Engineer: The target is a DUSAM domain-containing protein from Archangiaceae: MRALLRRTAPTAAINEAETEEALKSPEGAEALMGMVLSRFRESARRFLNSMYRMTSLRDSGDIEGACQQMCDVLAVEVVPRFRQAAEEQLKGLK

The starting nanobody, numbered sequentially along its chain, is: QVQLVESGGGLVQPGRSLRLSCAASGYIIGDSLVAWYRQAPGKQRELVASIWILDLTDYADSVKGRFTISRDNGKNTVYLQMNSLKPEDTAVYYCNVPDIAYWGQGTQVTVSS

Folding the sequences together gives this model.
Amino acid sequence: MRALLRRTAPTAAINEAETEEALKSPEGAEALMGMVLSRFRESARRFLNSMYRMTSLRDSGDIEGACQQMCDVLAVEVVPRFRQAAEEQLKGLK
Amino acid sequence: QVQLVESGGGLVQPGRSLRLSCAASGYIIGDSLVAWYRQAPGKQRELVASIWILDLTDYADSVKGRFTISRDNGKNTVYLQMNSLKPEDTAVYYCNVPDIAYWGQGTQVTVSS
Repeated sequence: MRALLRRTAPTAAINEAETEEALKSPEGAEALMGMVLSRFRESARRFLNSMYRMTSLRDSGDIEGACQQMCDVLAVEVVPRFRQAAEEQLKGLK
Repeated sequence: QVQLVESGGGLVQPGRSLRLSCAASGYIIGDSLVAWYRQAPGKQRELVASIWILDLTDYADSVKGRFTISRDNGKNTVYLQMNSLKPEDTAVYYCNVPDIAYWGQGTQVTVSS
């Protein structure tokens, strides 16, 4: 549990100090896992919805609208994996 | 060459169950984000369920409690178990791996008495 949380919390934009404070107790560790999973779920849902919208716009010929969907992701996304995914999609559109 | 192949659809009566499979080839699913979408005739494609790292799952409200997404990395396959099927679940179901922006061809699910 602890090693997994130390590895995954940064990818959910949770810093080391917050992680170590949470890991001082079993209750803290459970709360941290819940927060990590909640952030991952929100970020994944946001990206999946934006990918669908982007694909629909691209297929209809609206390349600028498609790019805007990924730009909107980058404006709010803190999870590095999804920031990277949005950037790769922008490259493919240009 | 990457392929995603959906299977397991069919015609069933309301209240019955189906299990859909999304088998990947040319790509190892691993902990990748995988999603099931569906598209009913004359409607837009909608997100149904997703699975990601740590077996993190998420569901559309309309299917929560009835559908379960799961992954078997030994078979490089993601499943959608659909219980208590309703006529409103009638659609073509697609799996997608957003990291590679690849869509399968879909599998038809028809729920009708």

Analyst: All structures and outcomes here are computed predictions, untested by experiment.

Engineer: Does Trp52Phe, in the binder's CDR2, weaken binding?

Analyst: No, it is predicted to strengthen it, and this candidate becomes the parent. Both rings pack against the target's Phe40, Arg81 and Phe82. The smaller ring may fit this largely nonpolar patch more comfortably, though the contacts alone don't explain the gain.

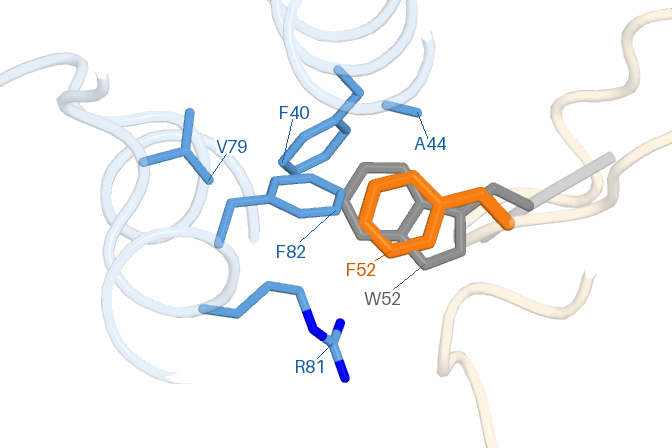
Trp52Phe beside target Phe40, Arg81 and Phe82, with the old side chain gray, the new one orange and target residues blue. Each close-up shows one of several predicted models, with close polar atoms joined by dashes; the text follows the consensus of the predictions, so the two can differ.

Engineer: Do Leu56Thr and Asp58Arg, both in CDR2, improve binding?

Analyst: No, predicted binding is far worse, so the parent stays. Leu56 rests on target Phe40 and Arg41, and Asp58 forms a salt bridge with target Arg45. The candidate has no reliable pose. Charge repulsion is plausible, but so is lost hydrophobic packing.

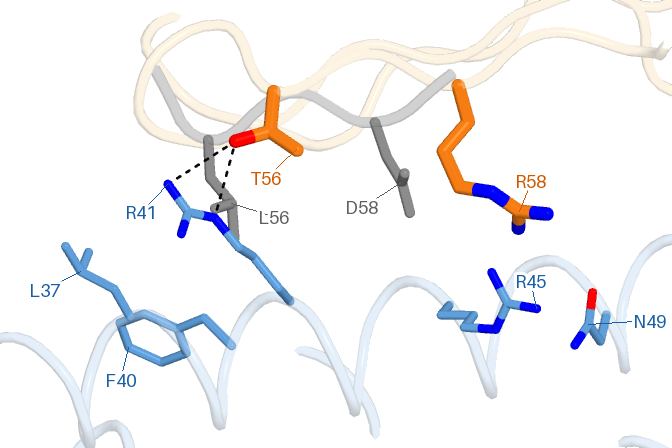
Leu56Thr and Asp58Arg with target Phe40, Arg41 and Arg45.

Engineer: Does Phe52Val make the association less stable?

Analyst: Yes, much less stable in the model, and it is dropped. Where phenylalanine meets target Phe40, Arg81 and Phe82, valine only grazes Phe82. It is probably too short to fill the space.

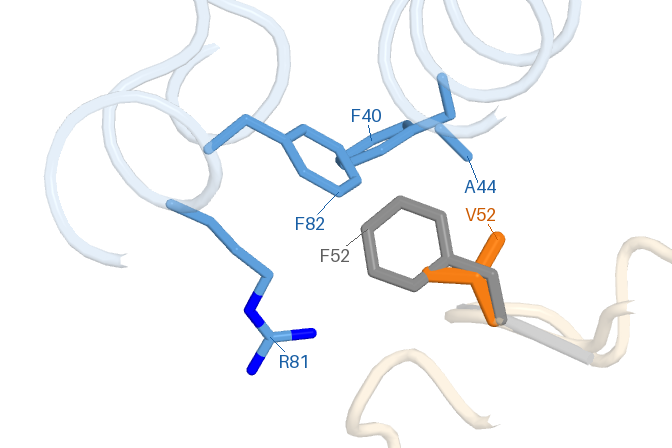
Phe52Val with target Phe40, Arg81 and Phe82.

Engineer: Do Phe52Tyr and Leu56Ser reduce affinity?

Analyst: Yes, predicted affinity decreases, so neither is kept. Tyr52 retains target Phe40 and Phe82 but loses Arg81. Ser56 gives up leucine's packing and merely brushes target Leu37 and Arg41. Each adds a hydroxyl where a nonpolar group may suit better.

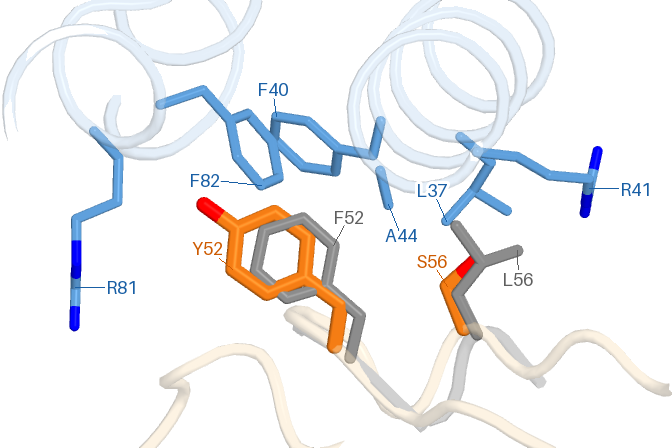
Phe52Tyr and Leu56Ser with target Leu37, Phe40, Arg41, Arg81 and Phe82.

Engineer: Which way do Leu33Phe in CDR1 and Thr57Arg in CDR2 shift affinity?

Analyst: Sharply downward in the prediction, and the parent stands. Leu33 nestles against target Ala44, Leu48 and Phe82, while Thr57's backbone hydrogen-bonds to target Arg41. No dependable pose emerges, so crowding at 33 and repulsion at 57 are only guesses.

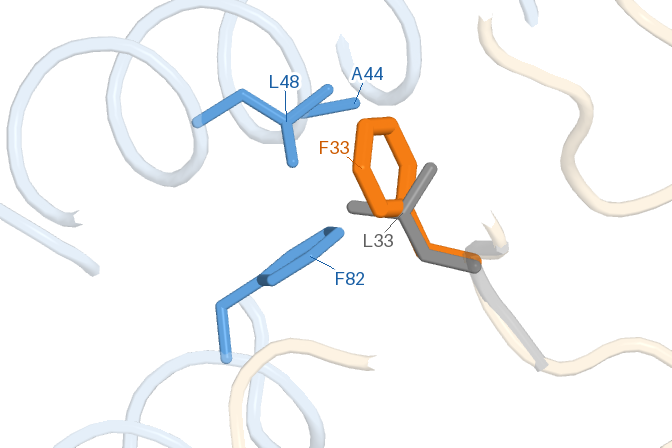
Leu33Phe, laid onto the parent's pose, with target Ala44, Leu48 and Phe82.

Engineer: Does Thr57Met, with Asn96Leu in CDR3, weaken binding?

Analyst: No, predicted binding looks about the same, and the parent is retained. Leu96 packs against target Met51, which asparagine hardly reaches, and binder Tyr37 gains packing on target Leu48. However, position 57 loses its hydrogen bond, and binder Gln44 and Pro98 lose contacts with target Tyr52 and Gln89, respectively. These changes may cancel.

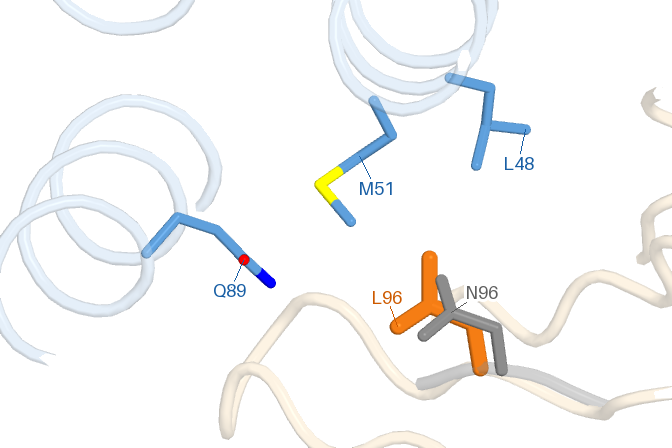
Asn96Leu with target Leu48, Met51 and Gln89.

Engineer: Do Leu33Phe and Asp58Gly improve binding?

Analyst: No, computed binding is far worse, and both are discarded. The pose is again uncertain. Glycine cannot form Asp58's salt bridge to target Arg45, and phenylalanine may overfill Leu33's niche. Leu33Phe appears in two poor candidates, but never alone.

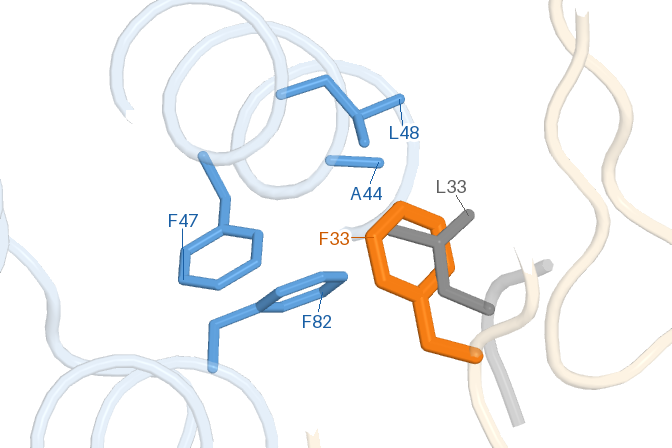
Leu33Phe with target Ala44, Leu48 and Phe82.

Engineer: Do Pro98Gly and Ile100Glu, in CDR3, make the association less stable?

Analyst: No, the modelled association becomes more stable, making this the parent. Pro98 packs on target Phe47 and hydrogen-bonds through its backbone to Gln89, whereas glycine only skims target Phe47, Leu48 and Met51. Position 100 trades a faint touch on target Glu88 for one on Gln89. Binder Gln44 and Ala101 also lose contacts, so the contacts don't account for the gain. Perhaps the loop sits with less strain.

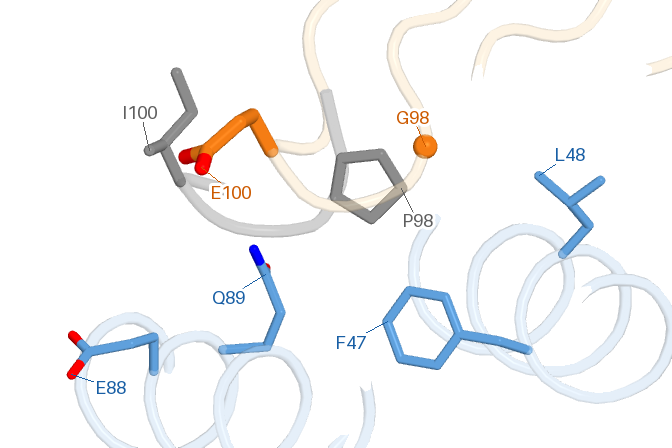
Pro98Gly and Ile100Glu with target Phe47, Leu48, Glu88 and Gln89.

Engineer: Do Leu54Ser and Leu56Tyr, in CDR2, reduce affinity?

Analyst: Yes, predicted affinity falls steeply, so the parent stays. Tyr56 hydrogen-bonds to target Thr8 and packs on Thr8, Val36, Leu37 and Phe40, but leaves Arg41. Ser54 loses leucine's packing on target Leu4 and Leu37. The ring's new contacts may not make up for the lost aliphatic packing.

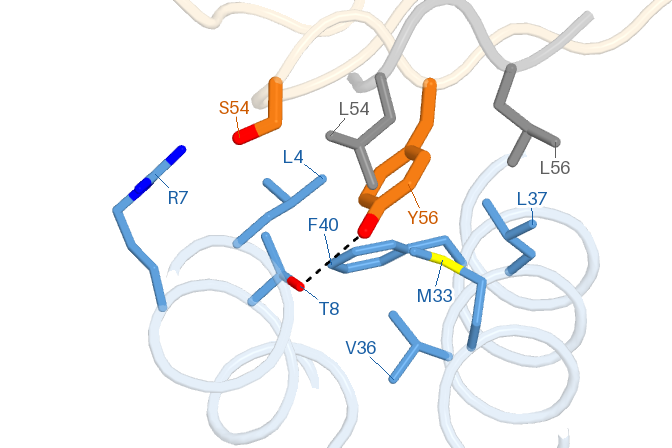
Leu54Ser and Leu56Tyr with target Leu4, Thr8, Val36, Leu37 and Phe40.

Engineer: Which way do Asp31Leu in CDR1 and Thr57Ser shift affinity?

Analyst: Far downward, by prediction, and neither is kept. Asp31's salt bridge to target Arg81 gives way to a backbone hydrogen bond, and binder Glu100 ends up near the like-charged target Glu88. Position 57 lightly touches target Arg41 either way, so electrostatics is the likelier cause.

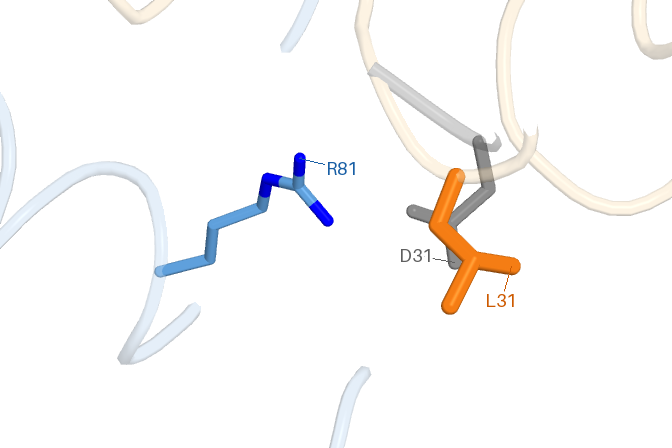
Asp31Leu with target Arg81.

Engineer: Do Leu54Ile and Leu56Met weaken binding?

Analyst: Yes, in the model they do, and the parent stands. Met56 keeps leucine's contacts with target Leu37, Phe40 and Arg41, while Ile54 keeps Leu37 but loses Leu4. Both remain hydrophobic, which suggests that shape matters too.

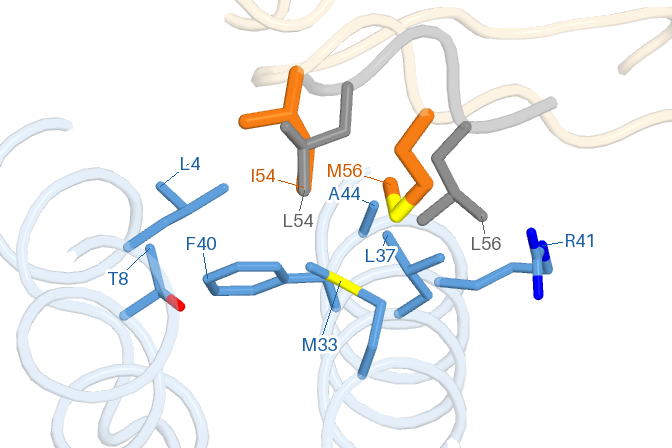
Leu54Ile and Leu56Met with target Leu4, Leu37, Phe40 and Arg41.

Engineer: Does Leu33Gly, with Ile53Arg in CDR2, improve binding?

Analyst: No, predicted binding is much worse, with no trustworthy pose, so both are dropped. Glycine removes the side chain lying against target Ala44, Leu48 and Phe82, and arginine replaces a nonpolar partner of target Phe40 with a charge. Either could undermine the hydrophobic center.

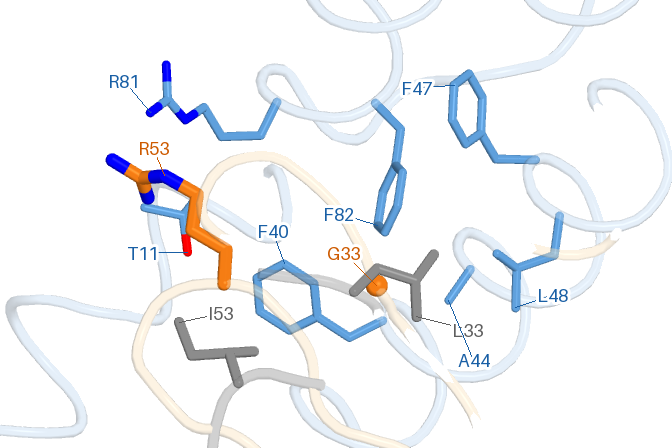
Leu33Gly and Ile53Arg with target Phe40, Ala44, Leu48 and Phe82.

Engineer: Does Leu56Val, with Asp99Glu in CDR3, make the association less stable?

Analyst: No, it is predicted to become more stable, giving a new parent. Glu99 keeps the salt bridge to target Arg81 and, probably through its extra methylene, also packs on Phe82 and Ala85. Val56 holds target Leu37 and Arg41 but loses Phe40 here. Binder Ser32 gains a hydrogen bond to target Arg81, and Leu54 reaches target Thr8. Neither mutation can be credited alone.

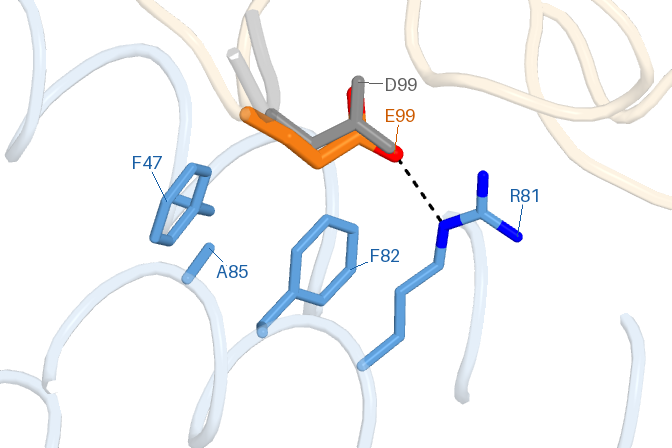
Asp99Glu with target Arg81, Phe82 and Ala85.

Engineer: Do Leu33Ile and Gly98Tyr reduce affinity?

Analyst: Yes, computed affinity decreases, so the parent is retained. Tyr98 packs on target Phe47, Arg81, Phe82 and Ala85, and new contacts form with target Leu48 and Arg58. But Ile33 keeps only Phe82, binder Asp31 and Ser32 lose their bonds to Arg81, and binder Arg45 leaves target Tyr52. The added bulk may displace more useful interactions.

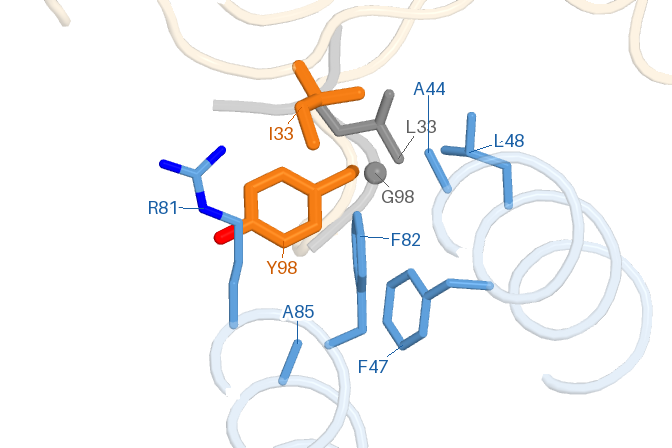
Gly98Tyr and Leu33Ile with target Ala44, Phe47, Leu48, Arg81 and Phe82.

Engineer: Which way do Gly30Ser and Ser32Ala, in CDR1, shift affinity?

Analyst: Upward, in the prediction, and this becomes the parent. Position 30 has no stable target contact either way, and Ala32 gives up serine's hydrogen bond to target Arg81. However, binder Asp31's backbone now bonds to Arg81, and Phe52 gains target Ala44. The benefit may come indirectly from loop positioning.

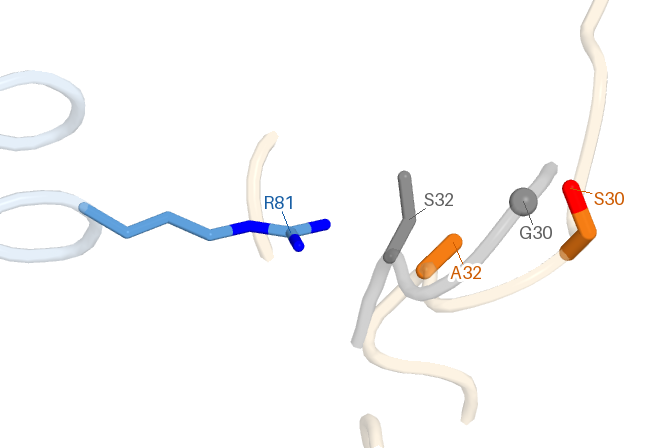
Ser32Ala and Gly30Ser with target Arg81.

Engineer: Does Phe52Glu weaken binding?

Analyst: Yes, modelled binding weakens, and it is dropped. Glutamate forms a salt bridge with target Arg81 and keeps Ala44 and Phe82, but loses Phe40. Binder Glu99 also comes off Phe82. The charge pair apparently cannot replace the ring's packing.

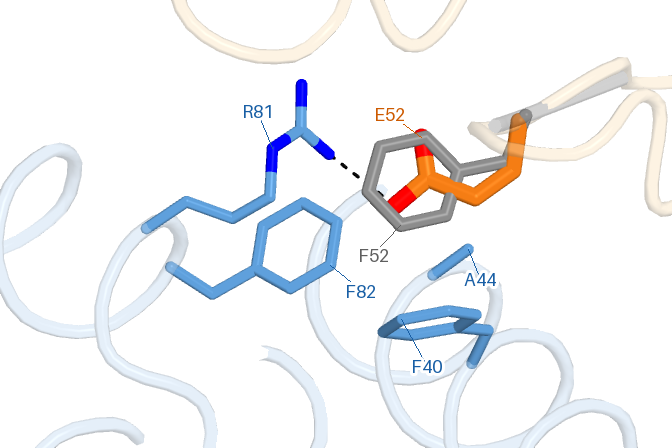
Phe52Glu with target Phe40, Ala44, Arg81 and Phe82.

Engineer: Do Phe52Trp and Ile53Met improve binding?

Analyst: No, predicted binding is far worse, so the parent stays. Trp52 trades target Arg81 for Val79, and Met53 packs on Phe40 as isoleucine does. Binder Leu54 gains target Leu4, but Glu99 loses its backbone bond to target Gln89. Tryptophan may be oversized, consistent with the first candidate, though methionine could contribute.

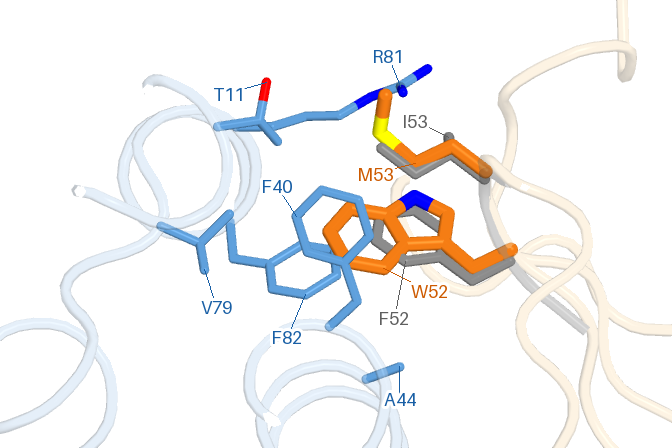
Phe52Trp and Ile53Met with target Phe40, Val79, Arg81 and Phe82.

Engineer: Does Tyr59Asn in CDR2, with Asn96Glu, make the association less stable?

Analyst: No, predicted stability is about the same, and the parent is retained. Before and after, position 59 only grazes target Arg45, and position 96 target Leu48. Such marginal contact probably explains the tolerance.

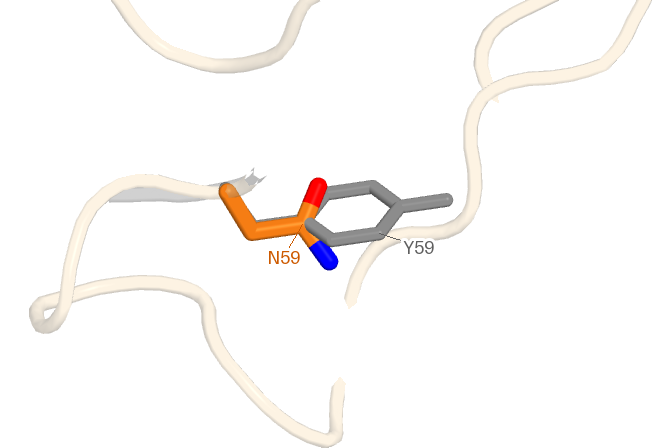
Tyr59Asn, with no target residue close enough to be drawn.

Engineer: Which design is best overall?

Analyst: The candidate that adds Gly30Ser and Ser32Ala to Trp52Phe, Pro98Gly, Ile100Glu, Leu56Val and Asp99Glu. It is predicted to bind far better than the start, with a confidently modelled interface.

Its sequence is: QVQLVESGGGLVQPGRSLRLSCAASGYIISDALVAWYRQAPGKQRELVASIFILDVTDYADSVKGRFTISRDNGKNTVYLQMNSLKPEDTAVYYCNVGEEAYWGQGTQVTVSS

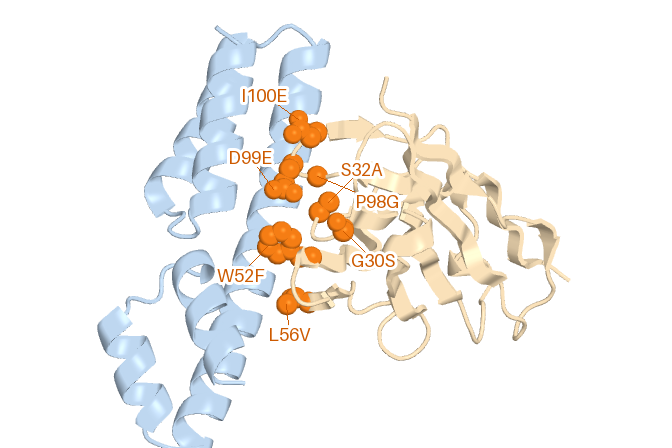
The final complex, with the target pale blue, the binder pale orange and side chains that differ from the start as orange spheres.

Engineer: What does this target want from a binder?

Analyst: The predictions favor well-fitted nonpolar side chains against its helices. Binder Phe52 is the best-supported choice, spanning target Phe40, Ala44, Arg81 and Phe82. Around it, Leu33 covers target Ala44, Leu48 and Phe82, while Ile53, Leu54 and Val56 cover the patch around target Leu37 and Phe40. The binder's framework adds Ala35 and Leu47 against target Leu48, and Arg45 and Trp103 against target Tyr52.

Acidic binder residues suit the target's arginines: Asp58 for Arg45, and Glu99 and Asp31 for Arg81. Small residues appear to suit binder positions 32 and 98, while 59 and 96 look tolerant.

The predictions disfavor valine, glutamate or tryptophan at 52. More tentatively, since those mutations come in pairs, they argue against replacing Leu33, putting polar residues at 53, 54 or 56, removing the acids, or adding arginine near the target's own. Extra contacts alone are no sign of better predicted binding.